A tryptophan on a helix, flanked by a glutamine and by the nonpolar side chains of nearby strands and loops, marked this site on a glycoside hydrolase family 95-like protein from Bacteroidota. The binder was a nanobody, numbered sequentially along its chain. All structures and binding outcomes here came from prediction, not measurement.

Target, possibly one domain of the protein: MLLQSNGKDAVIRFLPALPSAEQWSKGKVTGMRARNGFTVDFEWDRGTLKKAQLKAGIDGICQLVLPLGMIILDENGKHLEIQYINNGVVKFNTFKGKLYQLVSRV

Starting nanobody: QVQLVESGGGLVQPGGSLRLSCAASRSNLRDLIVGWYRQAPGKERESVASHFSADSINYADSVKGRFTISRDNAKNTVYLQMNSLKPEDTAVYYCTTYSLFLGEFSWGQGTQVTVSS

Co-folded model of the target and the binder:
């Protein structure tokens, strides 16, 4: 399970229950459609998310599990105003047609 | 819930080729991640190939250069081209999918491939 989005206020989770087989330890997906109008590109290596990009298809709210050591930037490379919920979940406003980047903190 | 039906298995001599097909219904494959697993008698099921995107495809070391996974979203079908078959490739081959919106793996019933003289 590479990307999970379900429920009314779906929380996007990266790499849920990633298979332990080596053929699943490194990969890249593009254009994956999540609930609430998001299109997601992401890649992982050694079983760990390396970067992701979300494109909002509608105005709204994104909820996702933000992996430890990662940050969220807008399409101009600027930090977003985010709300920290619990259990690693963050919440932020999204606008139709805009891009949001998950990258490792340097 | 996606349904998967494999076909194309059979008996083949070493060095031969087979093309497995997996027809999907009740869901569109374009929304799914696809792969192939196999299980030889008395062994655990193992991943053979995974297709994440056109430029992100992984194979088990034992099949690299001999097997090719592909998909045809217009036909809602996944393929496994198996060339240079060896007796150790004898197994039941299972088509798999992962549904992002349901968070679930789906499996076919499998197709037998037997490589022997």
């Amino acid at each position: 399970m590479l990307l999970q989005s379900n429920g009314k206020d779906a929380v996007i989770r990266f790499l849920p229950a990633l298979p332990s087989a080596e053929q699943w330890s490194k990969g890249k997906v593009t254009g994956m459609r999540a609930r609430n109008g998001f299109t997601v590109d992401f890649e992982w290596d050694r079983g760990t998310l390396k970067k992701a990009q979300l494109k909002a298809g509608i105005d709204g709210i994104c909820q996702l599990v933000l992996p430890l050591g990662m940050i969220i930037l807008d399409e101009n490379g600027k930090h977003l105003e985010i709300q920290y919920i619990n259990n690693g979940v963050v919440k932020f406003n999204t606008f139709k047609g805009k891009l949001y980047q998950l990258v490792s903190r340097v | 819930q996606v349904q998967l039906v494999e076909s194309g298995g059979g008996l083949v001599q070493p060095g031969g080729s087979l093309r497995l097909s997996c027809a999907a219904s009740r869901s569109n494959l374009r929304d799914l991640i696809v792969g192939w697993y196999r299980q030889a008698p008395g062994k655990e099921r193992e991943s053979v190939a995974s297709h994440f995107s056109a430029d992100s495809i992984n194979y088990a070391d034992s099949v690299k250069g001999r097997f090719t996974i592909s998909r045809d979203n217009a036909k809602n079908t996944v393929y496994l081209q198996m060339n240079s078959l060896k007796p150790e490739d004898t197994a039941v081959y299972y088509c798999t999918t992962y549904s992002l919106f349901l968070g679930e793996f789906s499996w076919g019933q499998g197709t037998q491939v037997t490589v022997s003289s």

Each step made swaps in the parent, the best nanobody so far, and was compared with it.

The first step combined S56N in CDR2 with F101N in CDR3. Ser56 had packed on the target's Lys28 and hydrogen-bonded to its backbone, while Phe101 lay against the target's Ala34. Predicted affinity following these swaps turned out far lower. No reliable pose emerged, and neither swap could be singled out.

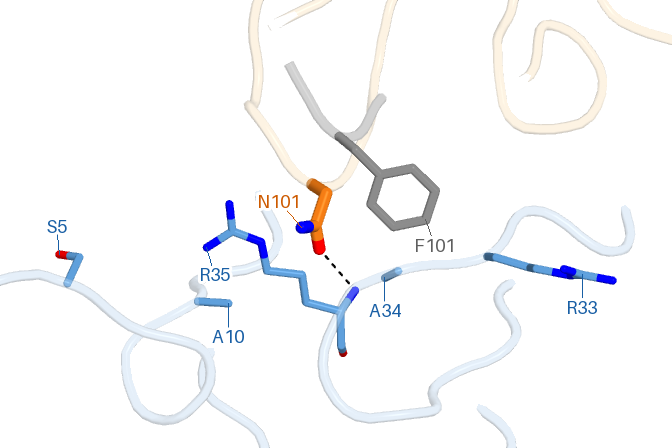
F101N near the target's Arg33, Ala34 and Arg35, with the old side chain gray, the new one orange and target residues blue. Here and below, any dashes link polar atoms that lie close in one sampled model; the text counts only contacts that most of the models share.

S56L changed the same Lys28 contact, alongside Y59W, where the tyrosine had only brushed the target's Gln23. For this pair, modelled binding was far lower. The complex was left uncertain. Leucine has no hydroxyl to offer a backbone, though the bulkier tryptophan may also have mattered.

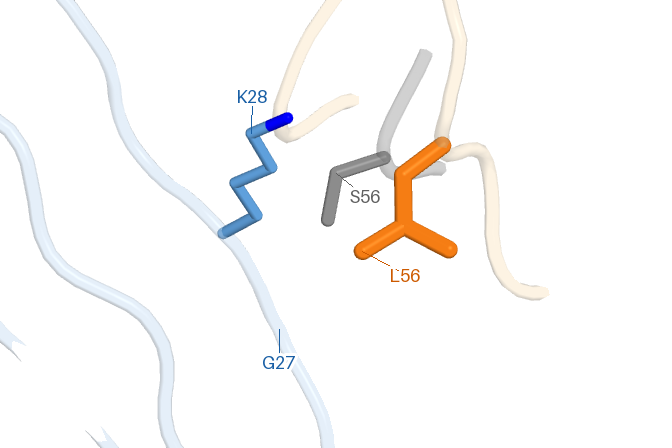
S56L beside the target's Gly27 and Lys28.

F101N again replaced the ring on the target's Ala34, now with E104R at a position lacking steady target contact. Together they were predicted to weaken binding greatly. With no dependable pose, the loss of a nonpolar ring could not be separated from the charge reversal.

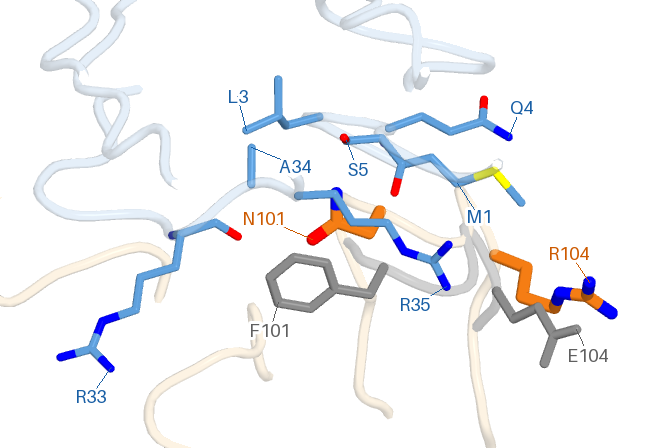
F101N and E104R, laid onto the parent's pose, near the target's Gln4, Ser5 and Ala34.

Next came I33F in CDR1 and L100M in CDR3, whose original side chains packed on the target's Trp24 and Met32 respectively. Computed affinity turned out far lower. The model found no convincing placement. Both swaps stayed nonpolar, so shape may have been the difficulty.

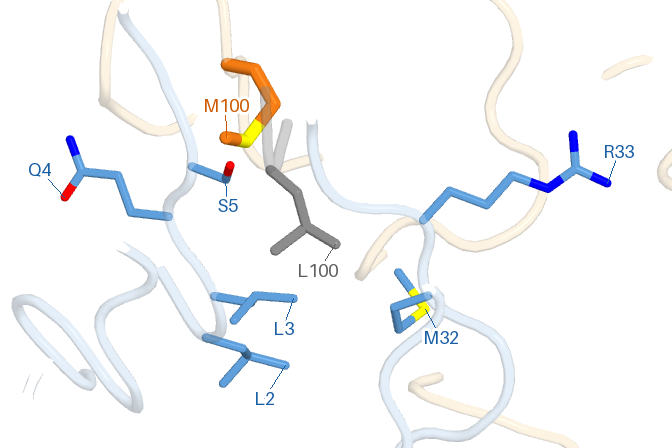
L100M, laid onto the parent's pose, near the target's Met32 and Arg33.

S56L was then paired with F101L, altering the contacts with the target's Lys28 and Ala34. For these swaps, predicted binding was far lower. The pose was unresolved, leaving open whether the missing hydroxyl, the missing ring or both were responsible.

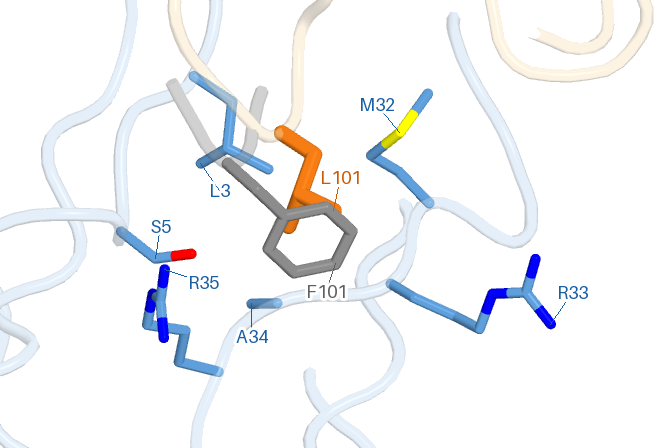
F101L near the target's Met32, Arg33 and Ala34.

S53T altered a serine hydrogen-bonded to the target's Lys28 backbone, and G103M a glycine with no lasting contact. The pair sharply weakened modelled binding. No trustworthy pose remained. Threonine keeps a hydroxyl but adds branching, and methionine restricts a backbone more than glycine; either might have interfered.

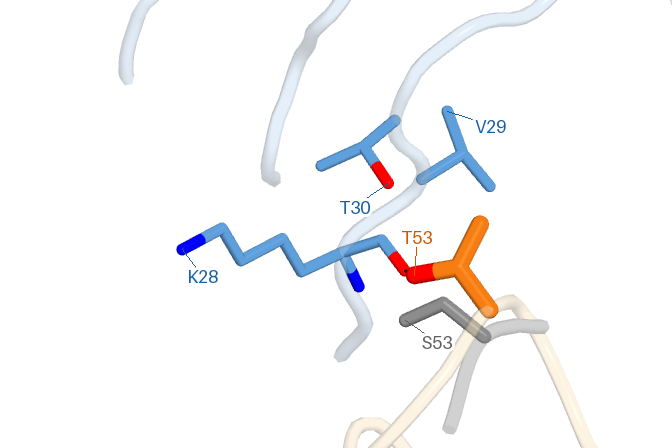
S53T beside the target's Lys28, Val29 and Thr30.

I33L reshaped a side chain on the target's Trp24, while F105G removed a ring packed on its Pro19 and Trp24. Predicted affinity following these swaps turned out higher, and this design became the parent. Leu33 touched both Trp24 and the target's Trp44, whereas Gly105 made no steady contact. The binder's Ser47 gained a hydrogen bond to the target's Gln23, and its Thr96 met Trp24, though its Asn58 lost a bond to the target's Lys26 backbone. This step alone could not divide the credit.

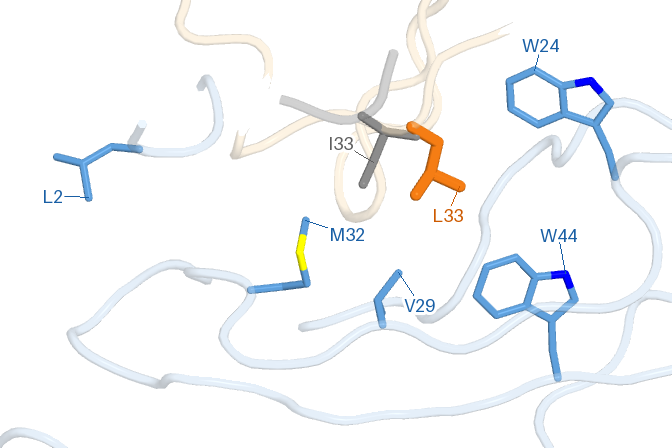
I33L among the target's Trp24, Val29, Met32 and Trp44.

L33I reversed one of those swaps, replacing the leucine that spanned the target's Trp24 and Trp44. For L33I, computed binding was lower. Isoleucine kept Trp24 but lost Trp44, and new backbone hydrogen bonds elsewhere evidently did not compensate. Leucine branches one carbon farther from the backbone, which probably helped it reach both rings.

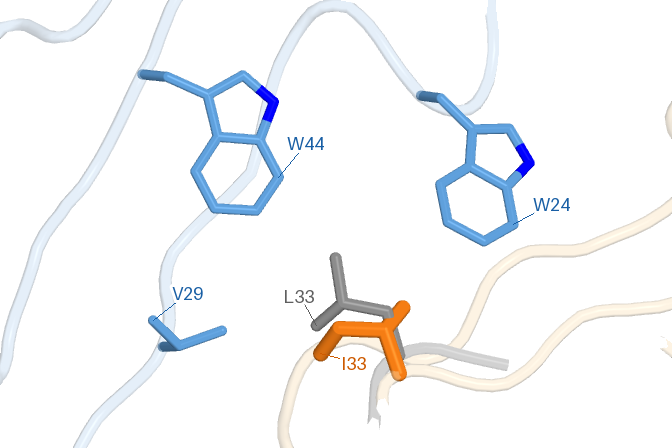
L33I near the target's Trp24, Val29 and Trp44.

F101N was next made alone. In this parent, Phe101 nestled among the target's Ile12, Phe14, Met32, Arg33, Ala34, Val40 and Phe42. The swap was predicted to weaken binding severely. Asn101 kept only Ala34, suggesting that a small polar amide could not fill this largely hydrophobic pocket.

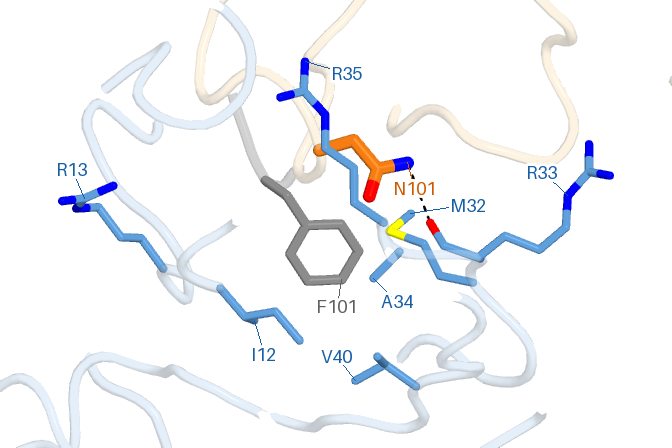
F101N among the target's Ile12, Met32, Ala34 and Val40.

L33I returned with S50W. Leu33 had contacted both target tryptophans, and Ser50 had packed on the target's Gln23 and Trp24 while hydrogen-bonding to the Gln23 backbone. Modelled affinity turned out lower. Ile33 traded the target's Trp44 for Val29, and Trp50 touched only Trp24. The binder's Asp55 gained a salt bridge to the target's Lys28, but its Tyr98 let go of the target's Pro16. Lost packing and hydrogen bonds may both have contributed.

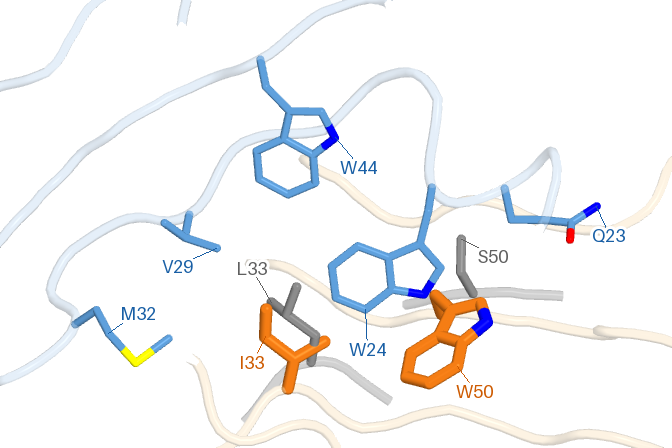
L33I and S50W near the target's Gln23, Trp24, Val29 and Trp44.

L100F and F101I changed a leucine on the target's Met32 and Phe42 and the neighbouring ring in the pocket. For this pair, predicted binding was far lower. The nanobody shifted: Phe100 additionally reached the target's Val29 and Trp44, but Ile101 left the pocket and merely grazed the target's Met1. The binder's Ser47 and Ser50 lost their hydrogen bonds to Gln23. A ring at 100 apparently could not stand in for one at 101.

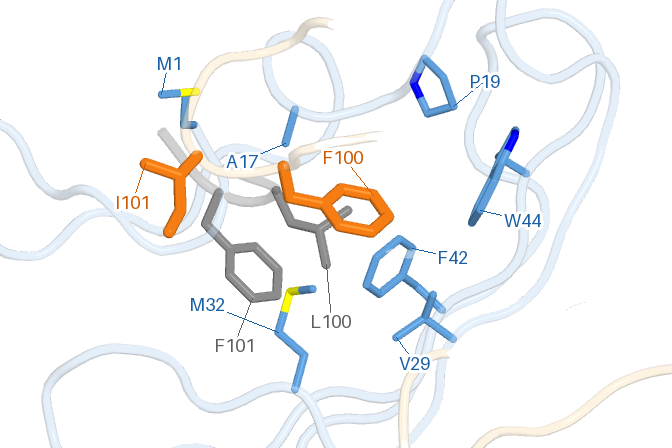
L100F and F101I with the target's Met1, Val29, Met32, Phe42 and Trp44.

F52I replaced the CDR2 ring lying against the target's Trp24, Gly27 and Trp44. It greatly weakened computed binding. No credible pose was found. Glycine leaves the target's backbone exposed, and a flat ring probably covered it and the tryptophans better than a branched side chain could.

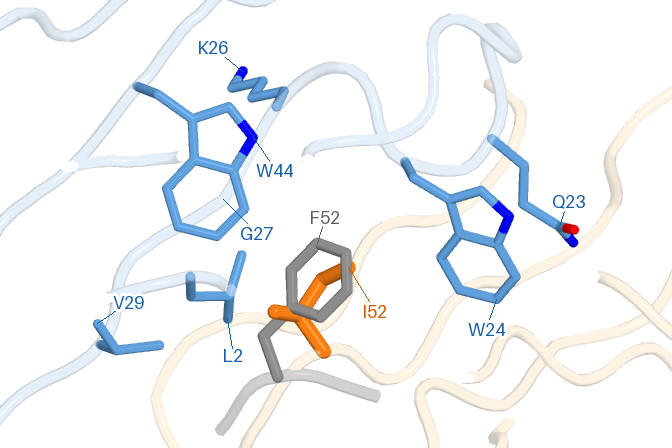
F52I near the target's Trp24, Gly27 and Trp44.

G105F put the original phenylalanine back where glycine had made no steady contact. Predicted affinity following G105F turned out higher, and the swap was carried into a new parent. Phe105 packed on the target's Pro19 and Trp24, ring surfaces that suit an aromatic partner, while the binder's Thr96 lost touch with Trp24. The earlier gain thus appeared to have come from Leu33, despite the glycine.

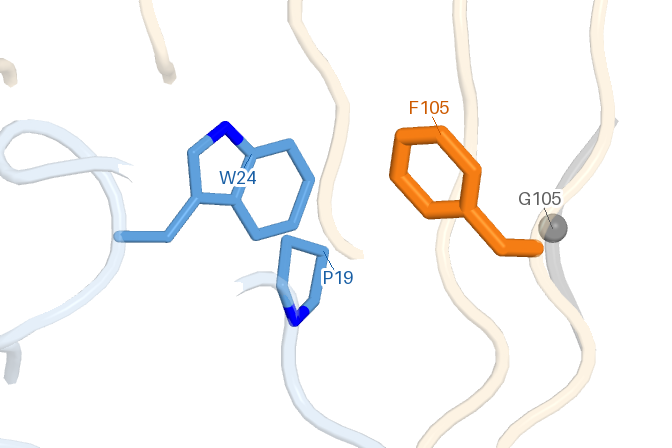
G105F beside the target's Pro19 and Trp24.

G103L enlarged a glycine that just skimmed the target's Pro16 and Ala17. For G103L, modelled binding was far lower. The nanobody had no well-defined placement. As with methionine earlier, a side chain here may have crowded the target's loop or disturbed the bend of CDR3.

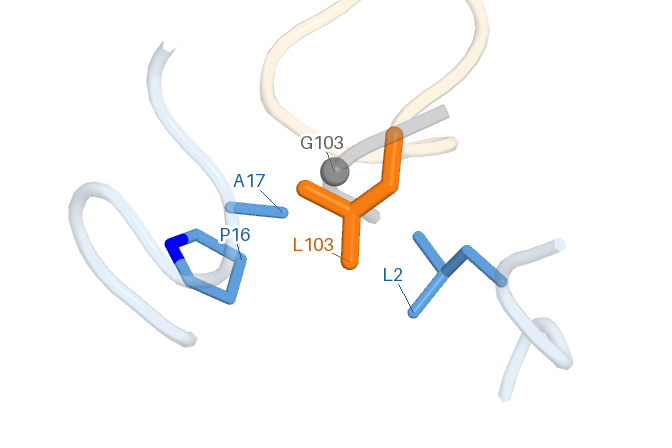
G103L near the target's Pro16 and Ala17.

S50W was then made alone, replacing the serine that touched the target's Gln23 and Trp24 and bonded to the Gln23 backbone. It was predicted to weaken binding greatly. Trp50 retained only Trp24, and the Asp55 salt bridge reappeared. The binder's Leu33 lost the target's Trp44, and its Tyr98 lost the hydrogen bond to the target's Pro16. The bulky ring seemed to unseat its neighbours.

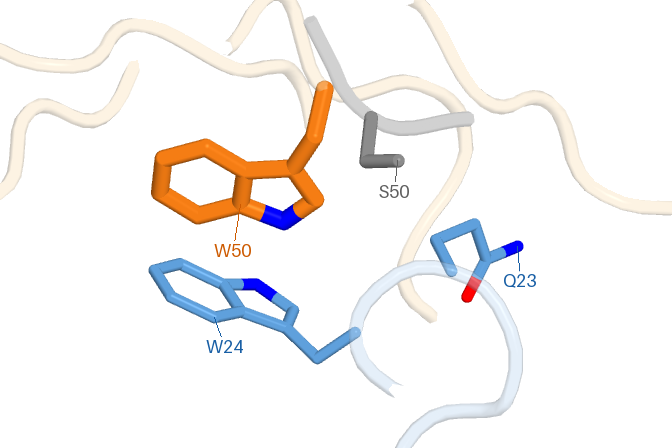
S50W beside the target's Gln23 and Trp24.

F101N was repeated in this parent, where the ring packed on the target's Ile12, Phe14, Met32, Ala34, Val40 and Phe42. Computed affinity turned out far lower. Asn101 touched the target's Ala34 and Arg35 and hydrogen-bonded to the Arg35 backbone, while the binder's Tyr98 lost its hold on the target's Pro16, Leu18 and Pro19. The new polar bond was apparently a poor trade for buried nonpolar surface.

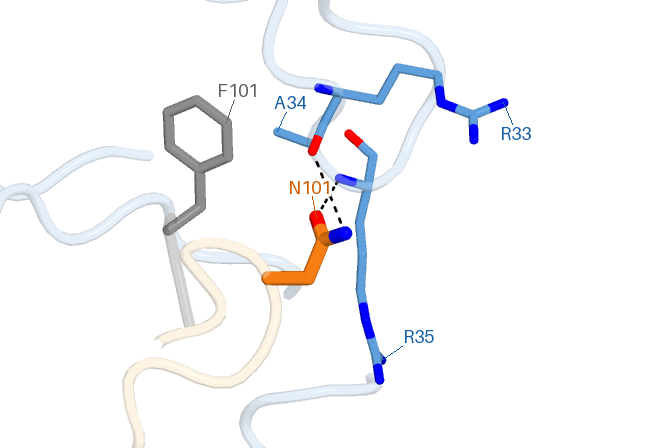
F101N near the target's Arg33, Ala34 and Arg35, with the parent laid onto the new pose.

V34L changed a valine in marginal contact with the target's Trp24, and N58T an asparagine that packed on the target's Gln23 and bonded to its backbone. For the pair, predicted binding was far lower. Leu34 stayed marginal, Thr58 kept the packing without the hydrogen bond, and the binder's Ser50 lost Trp24. Threonine may have been too short, although V34L could have contributed.

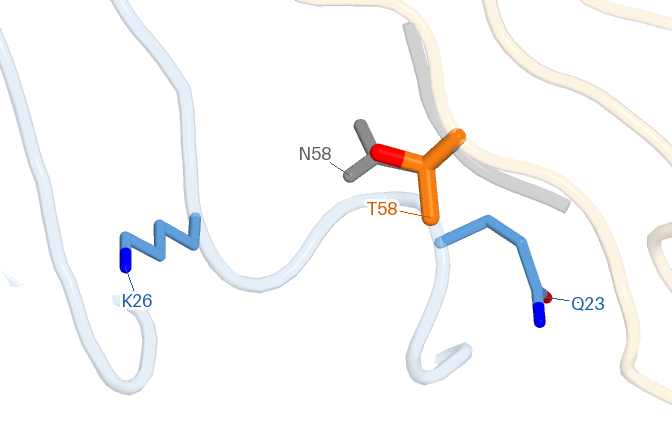
N58T near the target's Gln23 and Lys26.

V34N altered that same peripheral valine, while F101Y added a hydroxyl to the ring in the target's pocket. Together they sharply weakened modelled binding. No reliable complex resulted. Burying a hydroxyl may have been costly, but so might placing asparagine where valine probably supported the nanobody's fold.

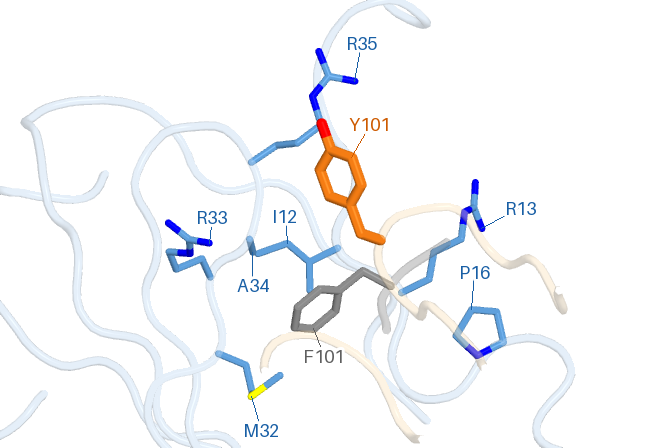
F101Y, laid onto the parent's pose, near the target's Ile12, Met32 and Ala34.

F52S replaced the ring on the target's Trp24, Gly27 and Trp44 with a small polar side chain. Predicted affinity following F52S turned out far lower. The pose was again indeterminate. Together with the isoleucine result, this suggested a need for a broad aromatic face.

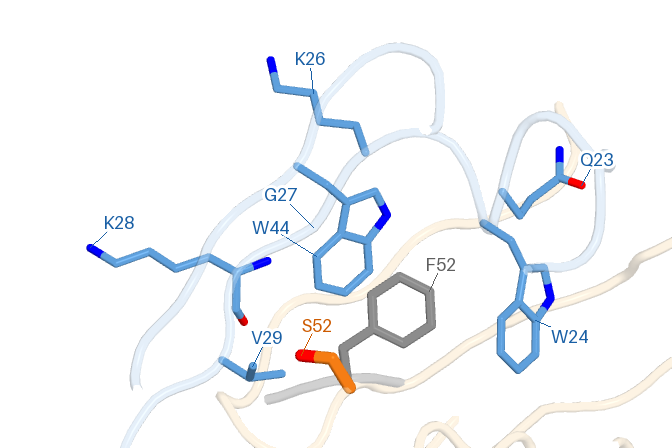
F52S, laid onto the parent's pose, near the target's Trp24, Gly27 and Trp44.

The best design overall came from the G105F step and differed from the start only by I33L. Its interface was modelled with confidence, and its predicted binding was far better than the start's.

Final nanobody: QVQLVESGGGLVQPGGSLRLSCAASRSNLRDLLVGWYRQAPGKERESVASHFSADSINYADSVKGRFTISRDNAKNTVYLQMNSLKPEDTAVYYCTTYSLFLGEFSWGQGTQVTVSS

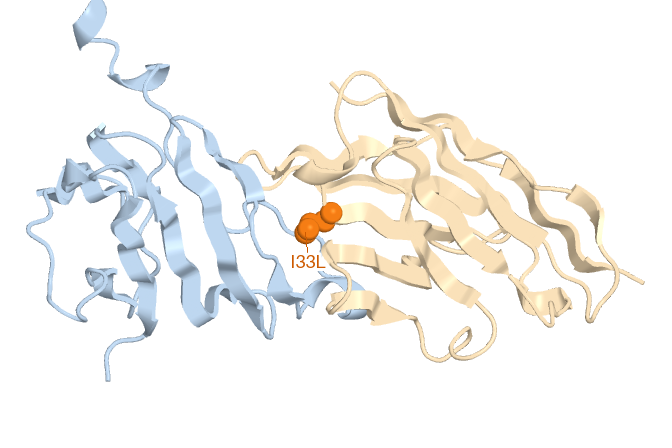
The final complex, with the target pale blue, the binder pale orange and the side chain that differs from the start as orange spheres.

The predictions favored a binder that surrounded the target's Trp24 with well-fitted nonpolar side chains: Leu33 and Phe52 reaching Trp44 as well, and Phe105 covering Pro19. They also favored Phe101 in the pocket around the target's Phe14, Met32, Val40 and Phe42, with Leu100 beside it. The binder's Tyr98 lay along the target's loop from Leu15 to Pro19, and its Asp31 paired with the target's Arg33, though neither was varied.

At the polar edge, the favored design used the binder's Ser47, Ser50 and Asn58 to hydrogen-bond with the target's Gln23, and Ser53 and Ser56 to bond with the Lys28 backbone; of these, only Ser50 was swapped alone. The clearest things to avoid in the binder, by these predictions, were isoleucine at 33, tryptophan at 50, loss of the ring at 52, 101 or 105, and a bulky replacement for Gly103.